A stretch of protein made of threonine, proline, alanine and glycine gives a binder little to hold: small side chains and a few backbone groups that can form hydrogen bonds. The site considered here, on primosomal replication protein N from Betaproteobacteria, combines such a stretch with arginines, leucines and a tyrosine, so a binder has to reconcile close packing with polar and charged chemistry.

The target sequence was: MNKLVLQAEVVQIEPLRYTPAGIPLLSVVLRHVSEQVEAGMKRKVECEVNAVILGDLAKKNIPQGLEIGSHIQASGFLAKRSLKSTQLVMHINNIDHISD

The starting design, a helical minibinder of 92 residues, was: GLRRLLRTFERMQGFAERLDDPDRQAFERSFRELREAYAGEVTPESIERLRRYVRMLRRFFEESADAYGFDRELAEELLQELEELVEERAAQ

Modelled complex:
């Protein structure tokens, strides 16, 4: 099982581009802020997550107003950024917009 | 032929190793499909698939060269070789 669900704000969007196989790809940065309980203590958690959206979902979200400042719930999985990288990227396969 | 295609791919491997994962896996898949289509029966459909694969690789290199820091002259040389190989196959 490799599944991540994250509520976040879109803080960066790159222009739509295409993979070597011609699949549309949208790169975004998501900023997450929450309060969590860890070891019996409340703590504020903040992180930025690099994410990619591929295929029809990438094309659909550009016309439907995915932009800097959007609040979303993203679902997907984690993978390495590249063969030799220790950095992770979230691969988004579902987006729900969250109303302010 | 096929031997030249494989040599061209070996020269392109340096690019593949530098790619982030959506691009690296897509590049490797595209080359497998190009090789399979090249080795298969020549039909109008198979030639159009070969041309499409090469066009998609060219678009990727043109759009992503700055982001990845590719050697543009080497990339152009290798893309031209692929285009020539596809047209040679189409003439058969």
């Amino acid at each position: 099982m490799n599944k991540l669900v994250l509520q976040a704000e879109v803080v960066q969007i790159e222009p739509l581009r295409y993979t070597p196989a011609g699949i549309p790809l949208l790169s975004v940065v998501l900023r997450h802020v929450s309060e969590q309980v860890e070891a019996g203590m409340k703590r504020k958690v903040e992180c930025e997550v690099n994410a990619v959206i591929l295929g029809d979902l990438a094309k659909k979200n550009i016309p439907q107003g995915l932009e800097i400042g959007s609040h979303i719930q993203a679902s997907g999985f984690l993978a390495k950024r590249s063969l030799k990288s220790t950095q992770l990227v979230m691969h988004i396969n579902n987006i729900d917009h969250i109303s302010d | 032929g096929l031997r030249r295609l494989l040599r061209t791919f070996e020269r392109m491997q340096g690019f593949a190793e530098r790619l982030d994962d959506p691009d690296r896996q897509a590049f490797e898949r595209s080359f497998r499909e190009l090789r399979e289509a090249y080795a298969g029966e020549v039909t109008p459909e198979s030639i159009e698939r070969l041309r499409r694969y090469v066009r998609m690789l060219r678009r990727f290199f043109e759009e992503s060269a700055d982001a990845y820091g590719f050697d543009r002259e080497l990339a152009e040389e290798l893309l031209q070789e692929l285009e020539e190989l596809v047209e040679e196959r189409a003439a058969q």

All structures and binding outcomes described here were predicted by computer, and none was measured in an experiment. Each design was made from, and compared with, the best one so far, called the working design. Swaps always refer to the binder.

The first design combined D20G+F27Y+L57I. Loop residue D20 had formed a salt bridge with target R81, while F27 in helix 2 rested on target P20 and L57 in helix 3 grazed it. The combination scored below the start. It could not be placed reliably on the target, so the lost charge pair was only one possible cause.

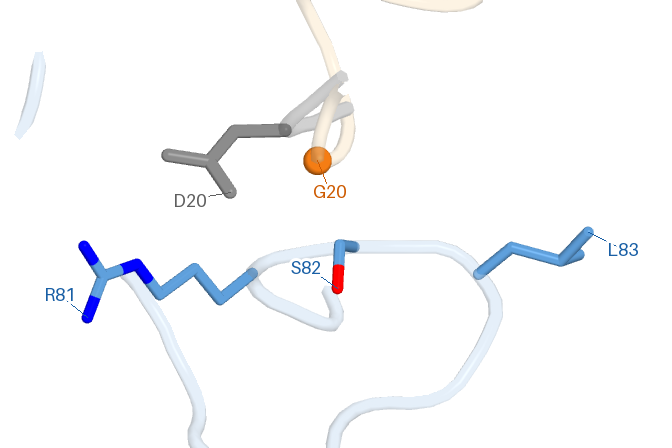
D20G is overlaid on the earlier pose near target R81, S82 and L83, with the old side chain gray, the new one orange and target residues blue. Here and below, any dashes link polar atoms that lie close in one sampled model; only those that persist from model to model count as bonds in the text.

M56N replaced a helix 3 methionine that lay against target A21 and G22. This swap was computed to be highly favorable, and it entered the working design. Asparagine kept both contacts and added a hydrogen bond to the backbone of target A21, suggesting that a short amide suited this exposed backbone. Elsewhere, binder L57 settled against target P20, and binder P22 lost contact with target H91.

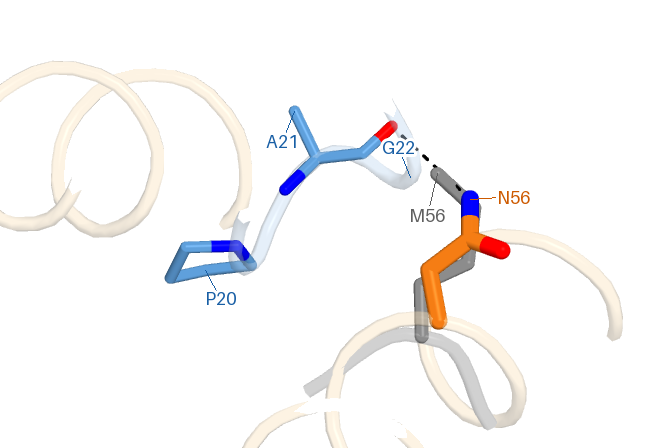
M56N is shown with target P20, A21 and G22.

In helix 2, S30Y put an aromatic ring in place of a serine that, in this working design, only brushed target P20 and A21. It was predicted to be very harmful. No dependable binding arrangement emerged, perhaps because tyrosine needed more room than the target loop allowed.

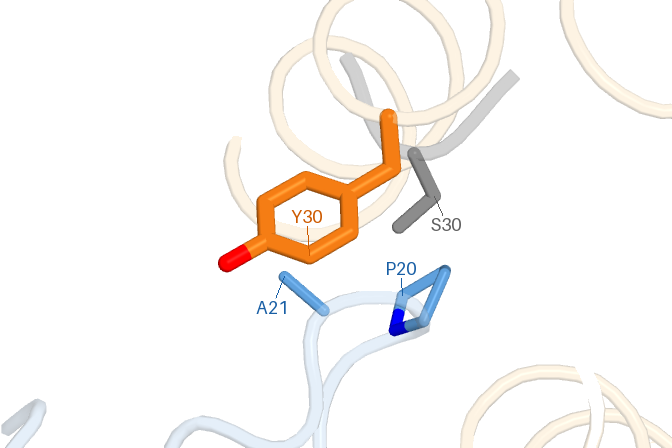
S30Y appears beside target P20 and A21.

D23L+E63I exchanged two acids for hydrophobic residues. D23 in helix 2 had paired with target R17 and touched target P20, while E63 in helix 3 skimmed target R17 and Y18. The design scored far below the working design. Its placement was uncertain, but removing both negative charges near an arginine was a plausible cost.

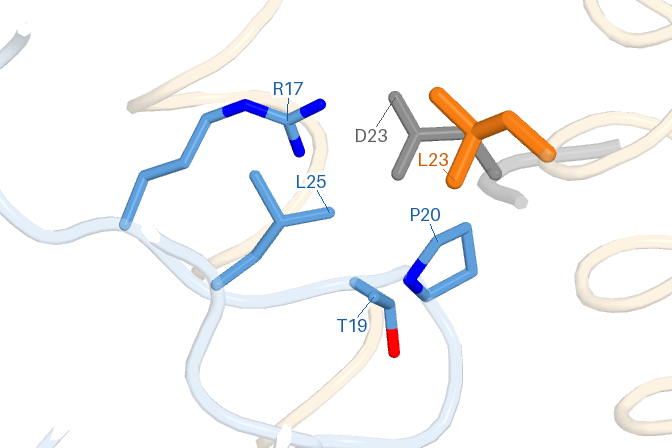
D23L is superimposed on the earlier pose, with target R17, T19, P20 and L25.

R24V+F27Y+R59Y altered three packing residues: R24 against target L83, F27 against target P20 and R59 against target Y18. Together the swaps were expected to reduce affinity sharply. With no trustworthy model of the complex, the loss could not be traced to any one of them.

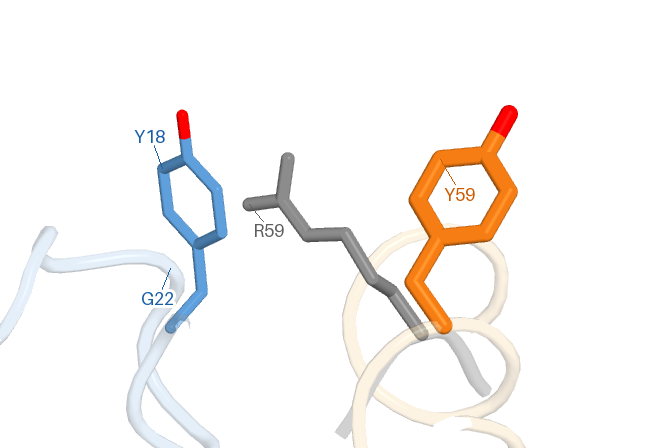
R59Y is laid onto the earlier pose beside target Y18 and G22.

F27A trimmed the ring that rested on target P20 down to a methyl group. The swap was predicted to be harmless but brought no gain, so F27 stayed. Alanine still reached target P20, which implied that this contact did not require a large aromatic surface.

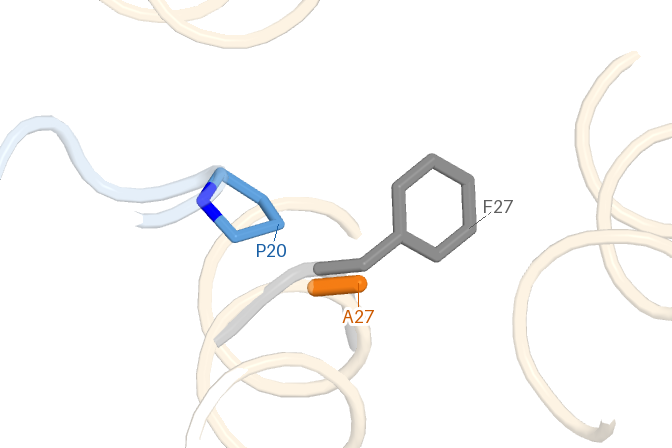
F27A is drawn with target P20.

N56E changed the asparagine that touched target A21 and G22 and hydrogen-bonded to the backbone of the former. It was computed to be unfavorable. Glutamate preserved the packing but lost the hydrogen bond, probably because a carboxylate, unlike an amide, cannot donate one to a backbone carbonyl.

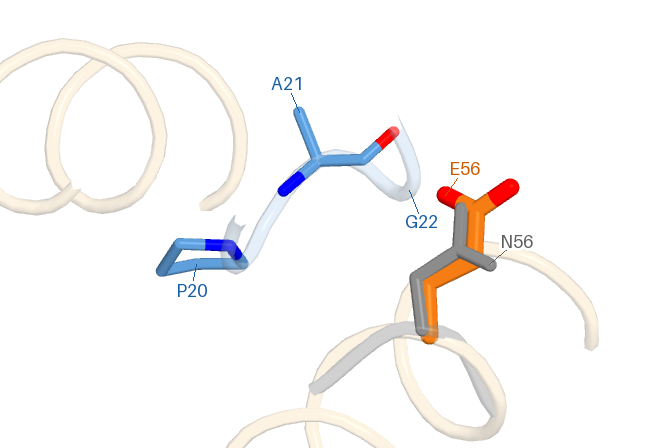
N56E is seen next to target P20, A21 and G22.

F60P+E63Q changed two positions in helix 3, where F60 covered target T19 and P20 and E63 lay at the edge of target R17 and Y18. The pair underperformed badly in silico. The binding geometry was left unresolved. Proline both removes the ring and tends to break helices, making it a reasonable suspect, although it was not tested alone.

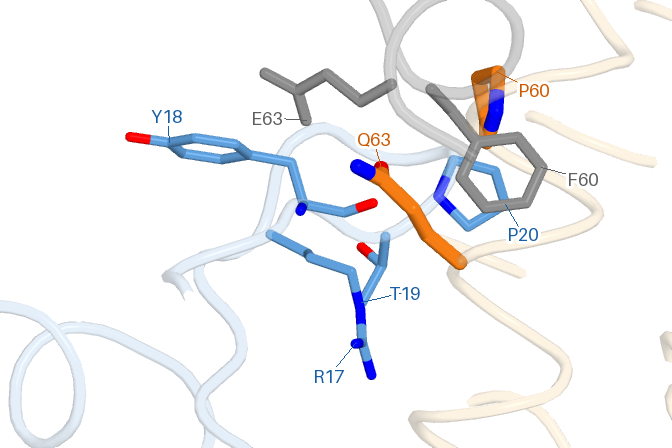
F60P+E63Q is shown with target R17, Y18, T19 and P20.

Next came D21E+P22L+N56M. At the start of helix 2, D21 had shared a backbone-to-backbone hydrogen bond with target R81, and P22 had nestled against target L25 and L54, while in helix 3 N56 bonded to target A21. The set was predicted to be strongly harmful, and it gave no reliable complex. Restoring methionine undid an earlier gain, which may have explained part of the loss.

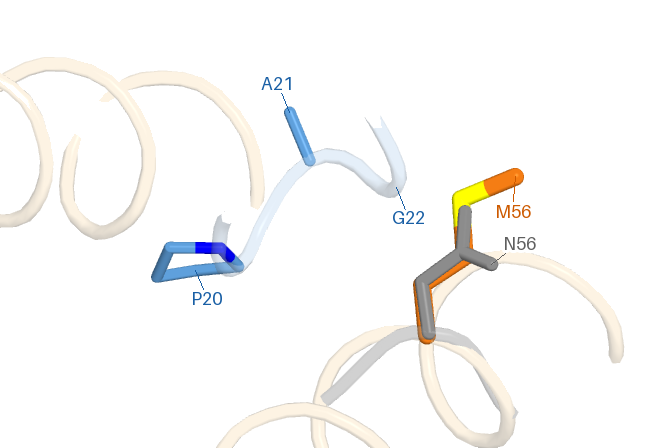
N56M appears with target P20, A21 and G22.

A26G+E63Q removed a helix 2 methyl group that pressed on target P20 and neutralized the glutamate that skimmed target R17 and Y18. The pair was expected to enhance affinity greatly, and both swaps were carried forward. Q63 now lay against target R17 and hydrogen-bonded to the backbone of target Y18, while G26 only grazed target P20 and A21. Glycine may have made room for the amide to engage, but their contributions were not separated.

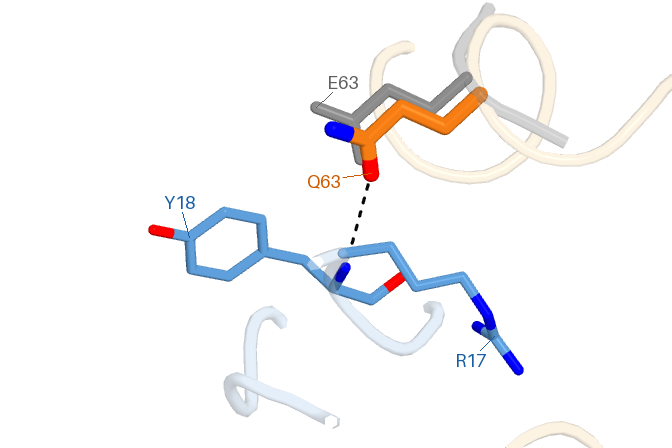
E63Q is pictured beside target R17 and Y18.

D20Q put a neutral amide in place of the loop aspartate paired with target R81. This design scored far below the new working design. Glutamine still touched the arginine but could not form the salt bridge. Because the swap came alone, it was good evidence that charge mattered here beyond simple contact.

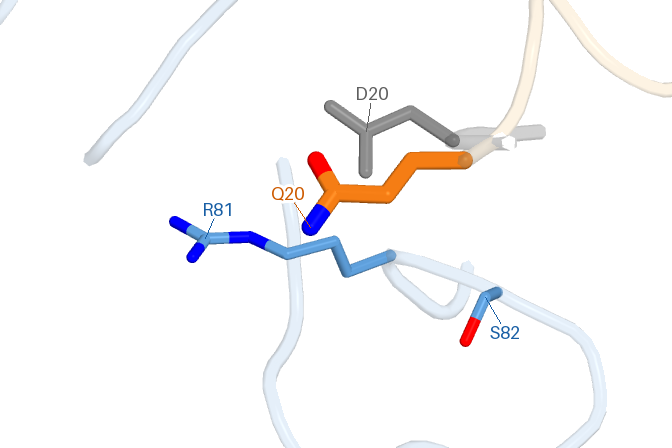
D20Q is drawn with target R81 and S82.

L19K+R24N+R59P replaced a loop leucine that brushed target S82 and the two arginines resting on target L83 and Y18. The combination was computed to be very unfavorable. No new contacts could be assigned with confidence. A proline within helix 3 may have distorted it, though the other swaps could also have contributed.

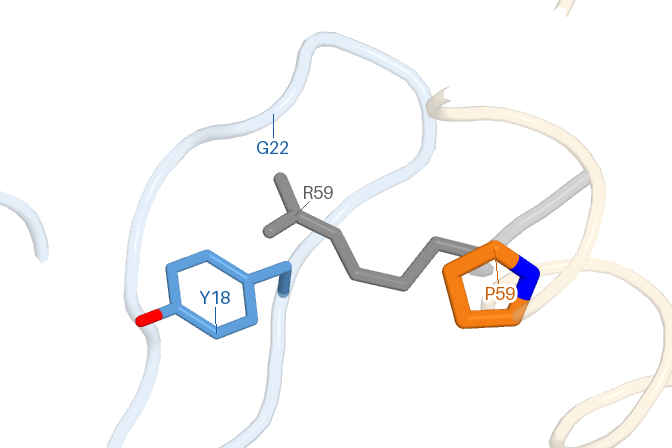
R59P is overlaid on the earlier pose, with target Y18 and G22.

R24M+S30I made helix 2 more hydrophobic. R24 had leaned on target L83, and S30 by now hydrogen-bonded to the backbone of target P20 and A21. The design underperformed by a wide margin in silico. Methionine kept the leucine contact, but isoleucine made no such bonds and scarcely reached target P20. Binder N56 and L57 also lost their packing, although binder P22 regained target H91. The branched side chain may have held the target loop away.

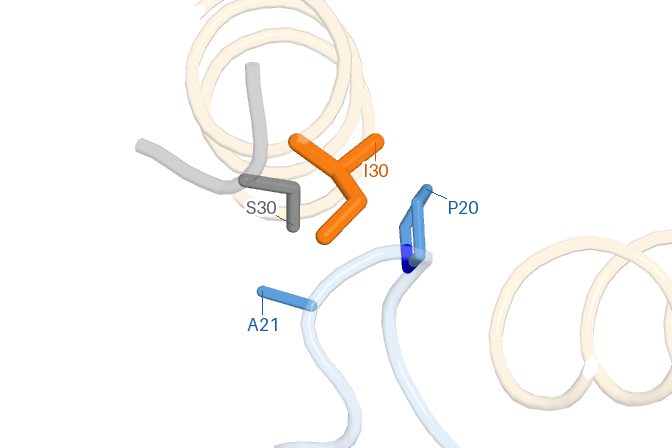
S30I is shown near target P20 and A21.

In D21E+G26A+S64N, the old residues were D21, bonded through its backbone to target R81, G26, lightly touching target P20 and A21, and S64, grazing target R17. These swaps were expected to reduce affinity substantially. E21 kept the backbone bond and added packing on target R81, A26 pressed on target P20, and N64 remained peripheral. However, binder Q63 lost its hold on target R17 and Y18. That fit the idea that glycine at position 26 made room for Q63 to engage, without proving it.

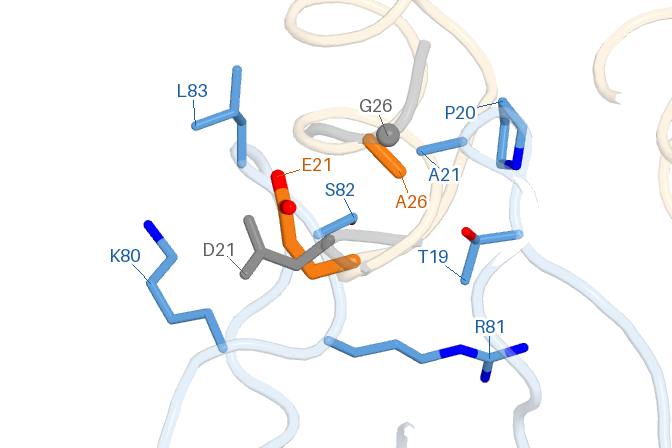
D21E+G26A appears with target T19, P20, A21, K80, R81, S82 and L83.

L19V+R29E+Y53T involved the margins of the interface. L19 had brushed target S82, R29 in helix 2 had just reached target A21, and Y53 in helix 3 had no consistent target contact. The set was predicted to be helpful, and all three swaps joined the working design. E29 packed against target A21, while V19 stayed marginal and T53 made no steady contact. The new packing may have helped, but so might changes within the binder itself.

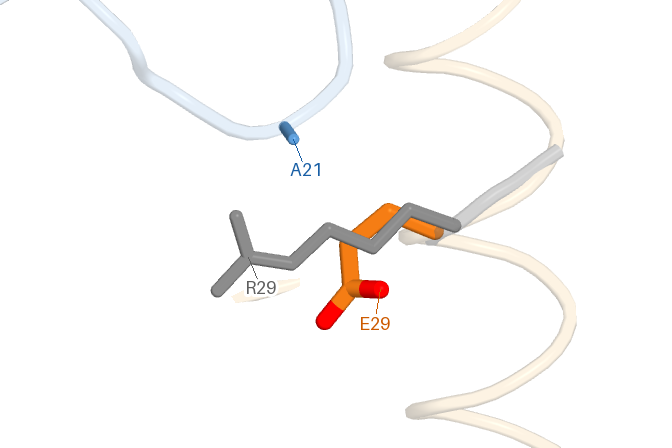
R29E is seen beside target A21.

P22T+F60K put polar residues at two packing positions, P22 against target L25 and L54, and F60 against target T19 and P20. The result scored far below the working design and could not be positioned with confidence. Both swaps probably weakened nonpolar packing, and lysine may also have brought a charge into a poorly hydrated spot.

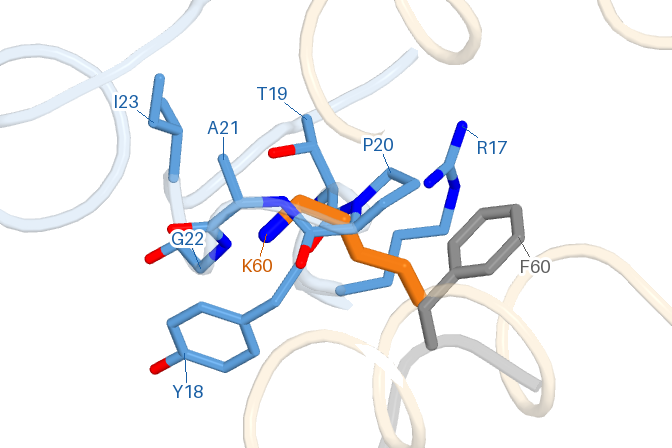
F60K is superimposed on the earlier pose, with target R17, Y18, T19, P20, A21, G22 and I23.

N56L+F60M changed neighboring turns of helix 3. N56 at this stage lay against target A21 and G22 without its earlier hydrogen bond, and F60 still covered target T19 and P20. The pair was computed to be strongly unfavorable. No convincing complex was obtained to explain why, but hydrophobic character alone seemed insufficient at these positions.

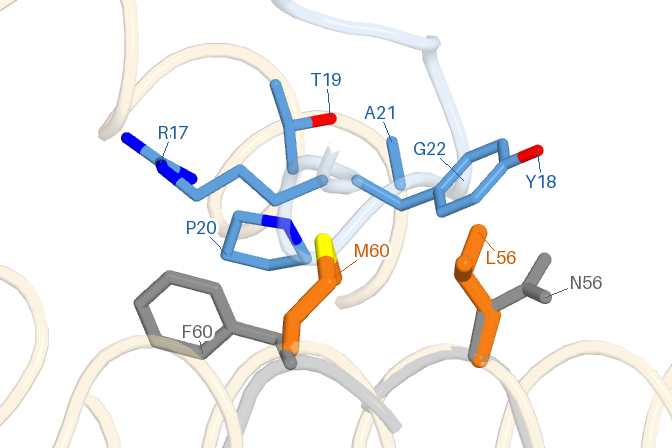
N56L+F60M is laid onto the earlier pose, with target R17, Y18, T19, P20, A21 and G22.

S30I, this time alone, replaced the serine hydrogen-bonded to the backbone of target P20. It underperformed in silico. Isoleucine packed against target P20 and A21, but the hydrogen bond disappeared and binder N56 lost contact with target A21. The added nonpolar surface apparently did not repay those losses.

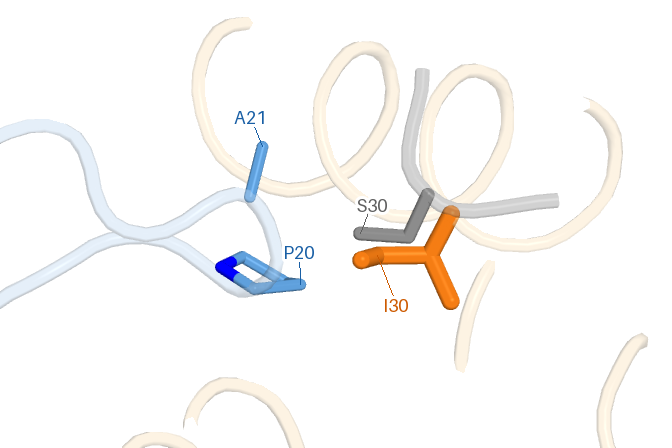
S30I is drawn alongside target P20 and A21.

The best design overall carried L19V+A26G+R29E+Y53T+M56N+E63Q and scored far above the start, with a confidently predicted interface. Its sequence was: GLRRLLRTFERMQGFAERVDDPDRQGFEESFRELREAYAGEVTPESIERLRRTVRNLRRFFEQSADAYGFDRELAEELLQELEELVEERAAQ

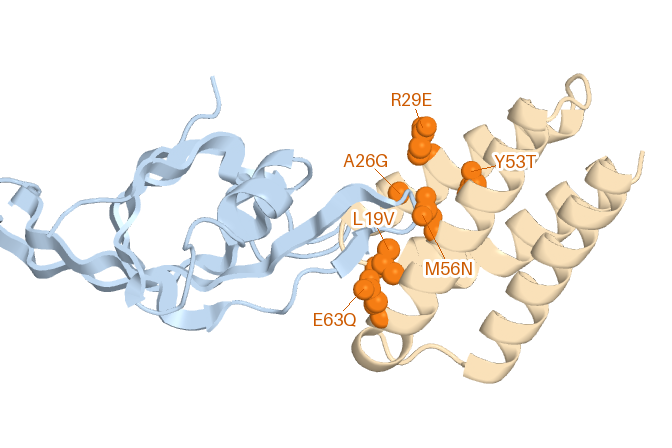
The whole final complex is shown with the target pale blue, the binder pale orange and the side chains that differ from the start as orange spheres.

The predictions favored a binder that met the target loop around P20 and A21 with compact polar side chains. Serine at binder position 30 outperformed isoleucine and tyrosine, and asparagine at 56 outperformed methionine and glutamate, although its hydrogen bond did not persist in the final model. Glutamine at 63, reaching the backbone of target Y18, was favored together with glycine at 26. Acids met the target's arginines, with binder D20 on target R81 and binder D23 on target R17, though only the former was tested alone.

Packing completed the modelled interface: binder F60 on target T19 and P20, binder P22 on target L25 and L54, and binder R24, E29 and R59 on target L83, A21 and Y18, respectively. These positions were changed only in combinations, so their individual needs remained less certain, whereas position 27 accepted alanine as readily as phenylalanine. The predictions argued against bulk at binder position 30, against neutralizing position 20 and, more tentatively, against replacing F60 or putting proline into helix 3.